Mutating a nanobody against a Streptomyces carrier domain-containing protein

The target was a carrier domain-containing protein from an unclassified Streptomyces: MTAAVRTTLDTVRTLIKGSLEHPALLDRLGDEEDFARAGIGSGELIRIALSLEDELGRPLQDEELLGLTSVRAVASLIGAEAN

The starting nanobody, numbered sequentially along its chain, was: QVQLQESGGGLVQAGGSLRLSCAASGRTSSIGRNGWFRQAPGKEREFVAAISKFGITTKYVDSVKGRFTISRDNSKNTVYLEMNSLKPEDTAVYYCGAPDSSRYSRDWTGDYDYWGQGTQVTVSS

All structures and binding effects here were computed, so experiments might show something different.

1. D111G, in CDR3, left predicted binding essentially unchanged. Neither aspartate nor glycine made steady contact with the target. Binder Arg106 came to rest against target Pro59 without evident benefit, and the starting design remained the incumbent.

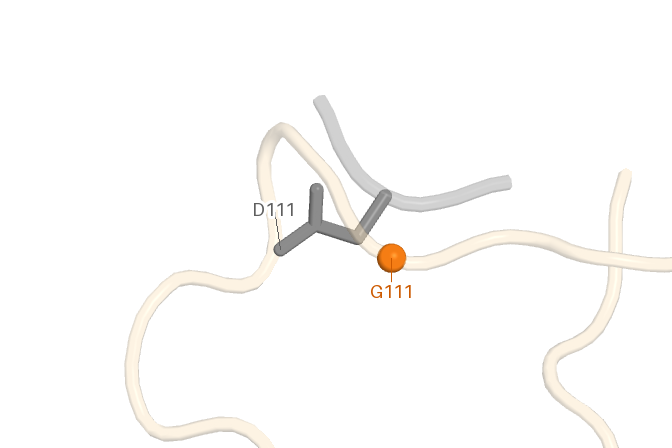
D111G, with no target residue near enough to draw; close-ups show old side chains in gray, new ones in orange and target residues in blue. The close-ups each come from a single predicted structure, whose polar contacts are dashed; the discussion ignores those that don't recur across predictions.

2. With W108F, also in CDR3, computed binding went up, and this design became the incumbent. Both rings lay against target Gly57, a loop residue. Glycine leaves its backbone accessible to a flat ring, and the smaller phenylalanine may have fitted there more comfortably.

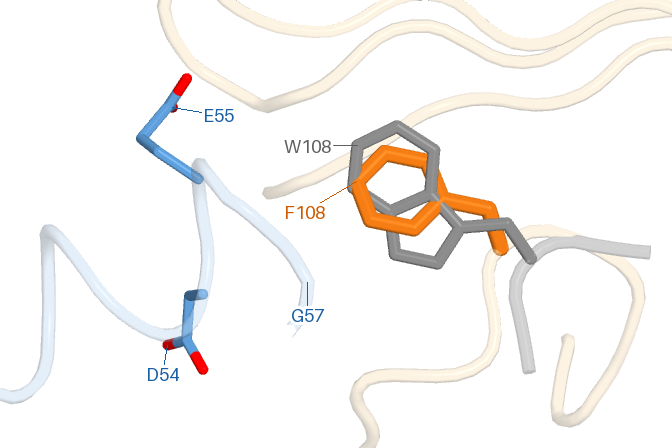
W108F beside target Asp54, Glu55 and Gly57.

3. F54W/Y104W was predicted to weaken binding and was dropped. In CDR2, Trp54 kept phenylalanine's contacts with target Thr14, Leu15 and Glu55. In CDR3, position 104 traded packing against target Leu50 for a hydrogen bond to target Asp54. Either the added bulk or the lost hydrophobic contact could have been responsible.

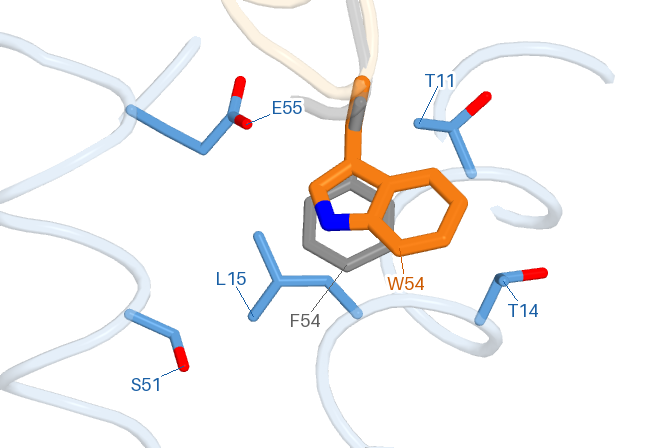
F54W among target Thr11, Thr14, Leu15, Ser51 and Glu55.

4. K53M, in CDR2, was inferior to the incumbent by the score. Both residues bonded to target Glu55 through their backbone, so the contacts did not explain the loss. Lysine's positive charge may have suited this acidic patch.

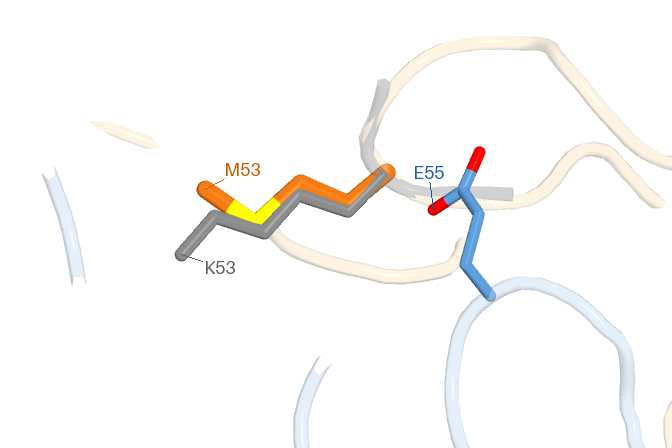
K53M next to target Glu55.

5. Predicted binding improved with F54Y/Y104H, and both mutations were carried forward. Binder Tyr54 preserved the packing against target Thr14, Leu15 and Glu55 and the backbone hydrogen bond to Glu55. Binder His104 gave up tyrosine's contact with target Leu50 to touch and hydrogen-bond target Asp54. This design alone could not apportion the gain.

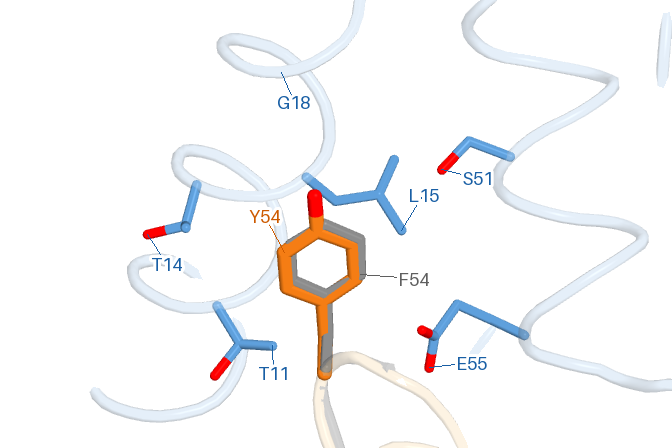
F54Y with target residues including Thr14, Leu15, Gly18 and Glu55.

6. S52R/F108P sent computed binding sharply down. In CDR2, Ser52 had hydrogen-bonded to target Glu55, whereas the much longer arginine bonded to the backbone of target Asp54. Proline lost the ring's contact with target Gly57, and binder Arg106 lost a salt bridge to target Glu53. A new backbone bond from binder Gly55 to target Glu55 did not compensate. Either mutation could have done the damage.

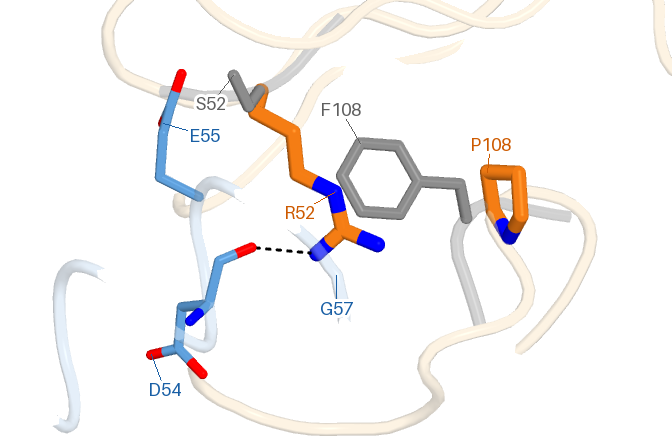
S52R/F108P near target Asp54, Glu55 and Gly57.

7. The T57L design was expected to be a weaker binder than the incumbent. This CDR2 threonine had hydrogen-bonded to the backbone of target Glu55, while leucine, lacking a hydroxyl, simply leaned on target Leu56. The hydrophobic contact was apparently a poor exchange.

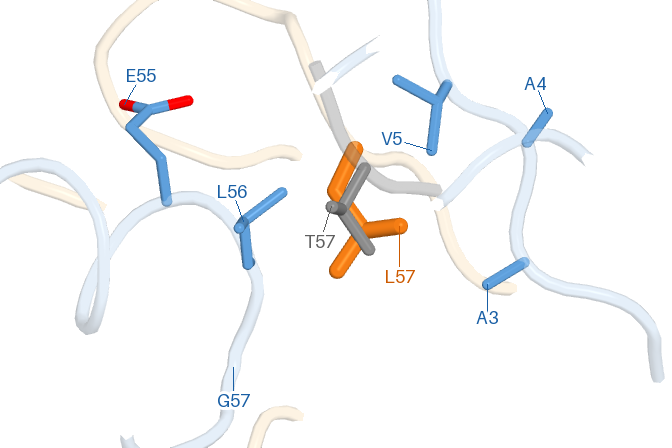
T57L with target residues including Glu55, Leu56 and Gly57.

8. Y54H/F108M reduced predicted binding. Binder His54 retained tyrosine's contacts and binder Gly55 gained a backbone bond to target Glu55, but the flexible Met108 did not stay against target Gly57. The smaller, more polar ring at 54 and the missing ring at 108 were both plausible causes.

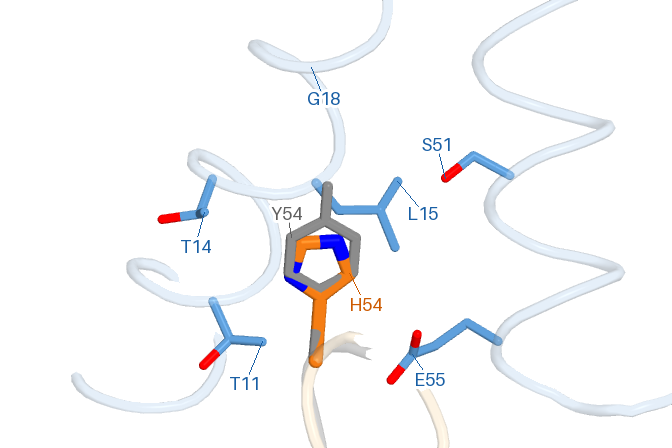
Y54H and its target neighbors, including Thr14, Leu15 and Glu55.

9. I56R, in CDR2, was predicted to weaken binding greatly. Isoleucine had nestled against target Thr11, Glu55 and Ile78, and arginine kept only the latter two. Binder Tyr54 picked up the Thr11 contact and binder Gly55 bonded to target Glu55, yet a long, charged side chain seemed ill suited to this partly hydrophobic site.

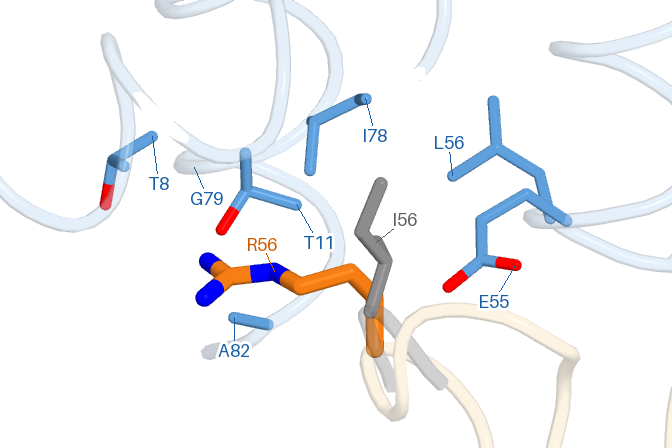
I56R with target residues including Thr11, Glu55 and Ile78.

10. Y54L was far inferior by the score. Leucine touched target Thr11 instead of Thr14 while retaining Leu15 and Glu55. Binder Gly55 and Thr57 added contacts with target Glu55 and Leu56, respectively. A branched aliphatic group probably could not cover this helical surface as a broad ring did.

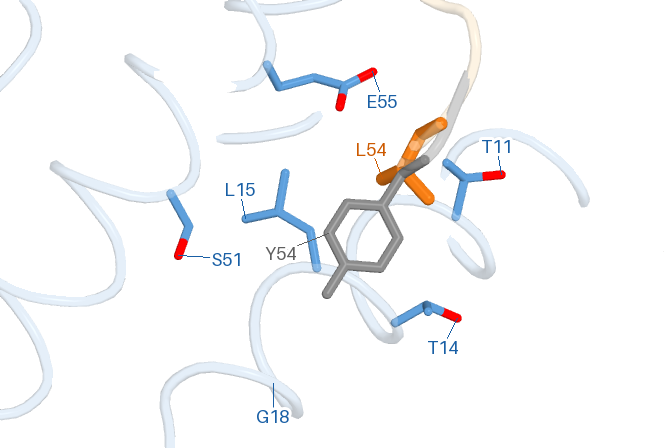
Y54L near target residues including Thr11, Thr14, Leu15 and Glu55.

11. G32S, in CDR1, was predicted to strengthen binding and joined the incumbent. Glycine had made no lasting contact, whereas serine settled against target Asp54. That added packing may have outweighed the loss of binder His104's hydrogen bond to the same aspartate.

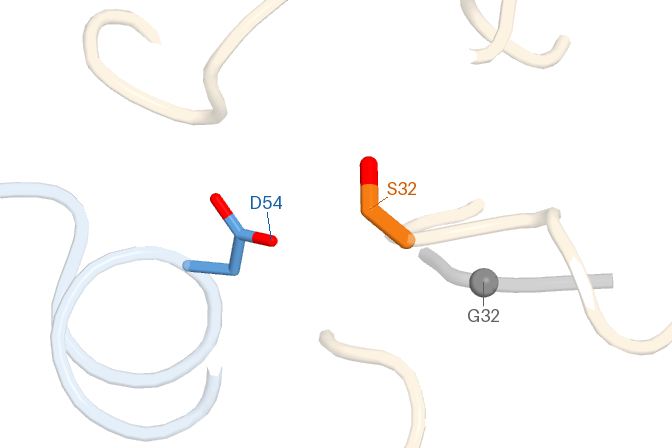
G32S beside target Asp54.

12. S105D/D113A made no appreciable difference to computed binding and was not kept. Neither CDR3 position engaged the target steadily before or after, so the pair in effect moved a negative charge between sites outside the interface.

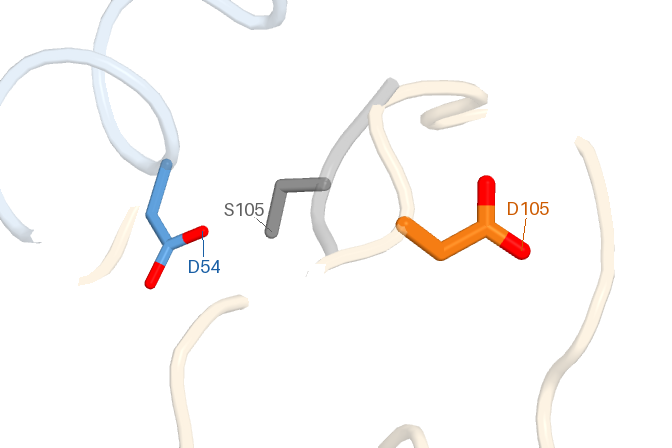
S105D with target Asp54.

13. S105D alone was about level with the incumbent by the score. The aspartate again found no partner on the target. Binder Arg106 formed a salt bridge with target Asp54, but such pairs often yield little when water competes for both charges.

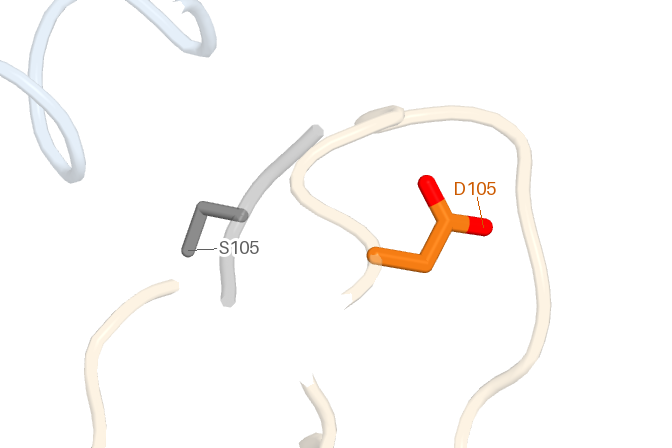
S105D, with the old binder laid onto the new pose and no target residue near enough to draw.

14. Predicted binding was essentially unchanged by S105D/G110T. Both CDR3 positions stayed free of steady target contact, which probably explained their tolerance, and the incumbent stood.

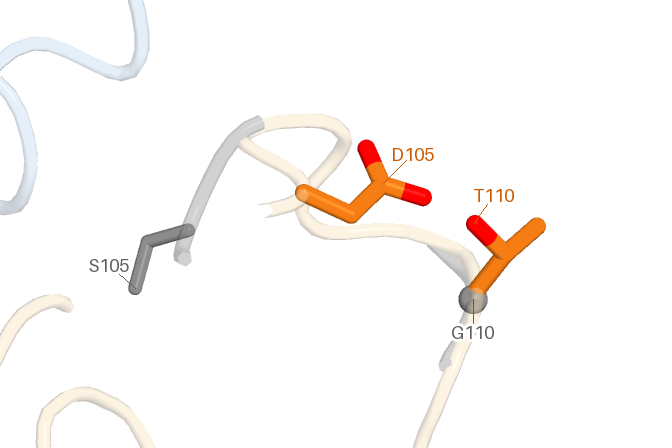
S105D/G110T, with the old binder superposed on the new pose and no target residue in drawing range.

15. G110T by itself also left computed binding about where it was. The loop appeared to accommodate a branched side chain in place of glycine, but threonine gained no hold on the target and was not retained.

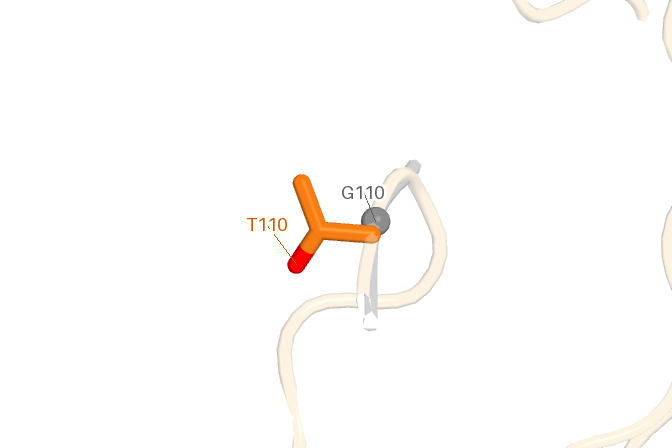
G110T, with no target residue close enough to show.

16. Computed binding went down with T57N. Asparagine hydrogen-bonded to the backbones of target Glu55 and Leu56, where threonine had bonded only to Glu55, so the contacts did not account for the decline. As leucine had also fared worse, threonine's compact shape and hydroxyl may both have mattered.

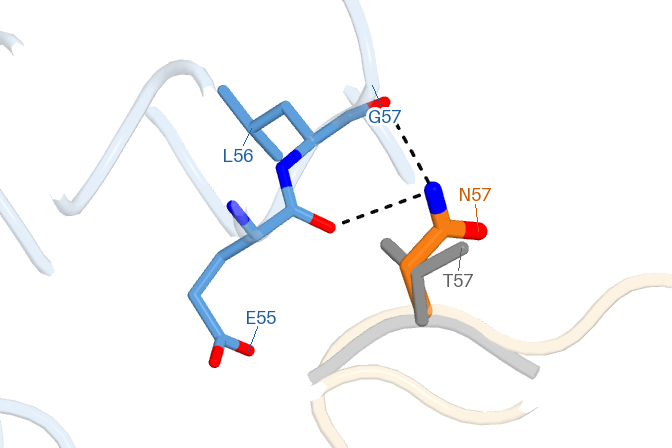
T57N alongside target Glu55, Leu56 and Gly57.

17. The reversion Y54F reduced predicted binding. Phenylalanine made the same contacts with target Thr14, Leu15 and Glu55. This comparison isolated a benefit from tyrosine's hydroxyl, although the contacts revealed no partner for it.

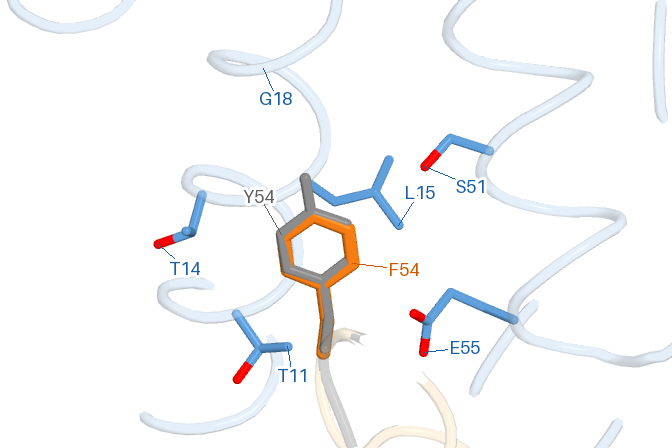
Y54F among target residues including Thr14, Leu15, Ser51 and Glu55.

18. Y54S was expected to give a much weaker binder. Serine hydrogen-bonded to target Glu55 but lost all the ring's packing. Binder Lys53 and Ile56 also lost their backbone bonds to that glutamate, and binder Ser32 left target Asp54. Binder His104 regained its bond to target Asp54 and binder Phe108 reached target Leu56, but the wider losses suggested that the ring had helped seat CDR2.

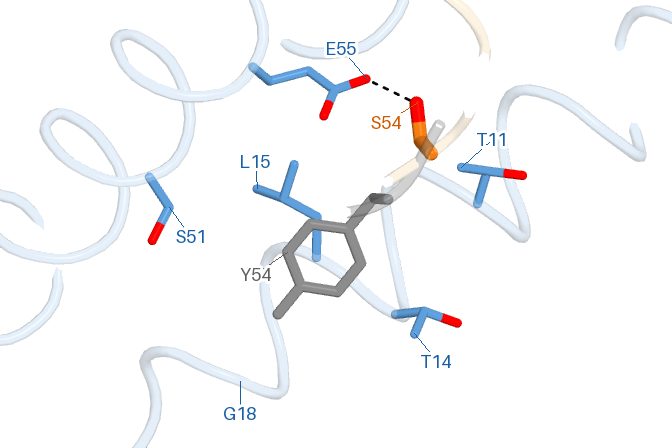
Y54S with target residues including Thr14, Leu15 and Glu55.

19. K53H was inferior by the score. The backbone bond to target Glu55 survived, and binder Arg106 even gained a bond to the backbone of target Glu53 and a salt bridge with target Asp54, leaving the loss unexplained by contacts. Histidine is mostly neutral, so, as with methionine, the missing positive charge was a possible cause.

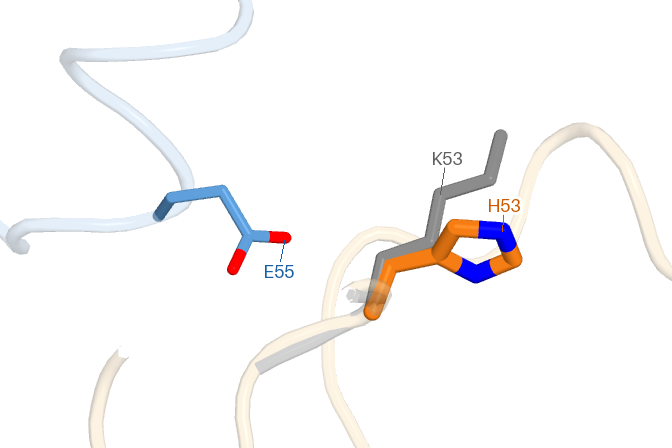
K53H beside target Glu55.

The best design overall was design 11, carrying G32S/F54Y/Y104H/W108F. It was far superior to the start by the score, with a confidently predicted interface. Its sequence was: QVQLQESGGGLVQAGGSLRLSCAASGRTSSISRNGWFRQAPGKEREFVAAISKYGITTKYVDSVKGRFTISRDNSKNTVYLEMNSLKPEDTAVYYCGAPDSSRHSRDFTGDYDYWGQGTQVTVSS

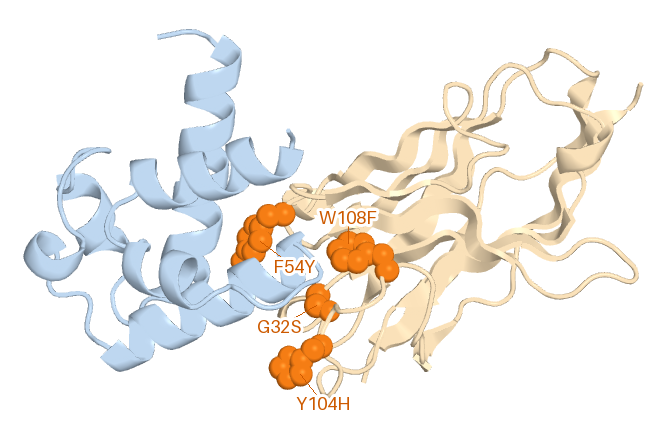
The final complex, with the target in pale blue, the binder in pale orange and side chains that differ from the start as orange spheres.

Against this target, the predictions favored an interface carried by CDR2 and centered on target Glu55. That residue took hydrogen bonds from binder Ser52 and Thr57 and from the backbones of binder Lys53, Tyr54 and Ile56. Binder position 54 called for an aromatic ring over target Thr14 and Leu15, preferably tyrosine, and position 56 for a hydrophobic side chain such as isoleucine against target Thr11 and Ile78. Lysine was preferred at 53 and threonine at 57. Outside CDR2, binder Phe108 on target Gly57 and binder Ser32 on target Asp54 each improved predicted binding, while binder Ser52 and His104 were never tested in isolation.

The predictions argued most strongly against removing the binder's ring at 54, putting arginine at 56, or combining arginine at 52 with proline at 108. Mutations at binder positions 105, 110, 111 and 113 offered little, and extra hydrogen bonds or salt bridges were no reliable sign of stronger predicted binding.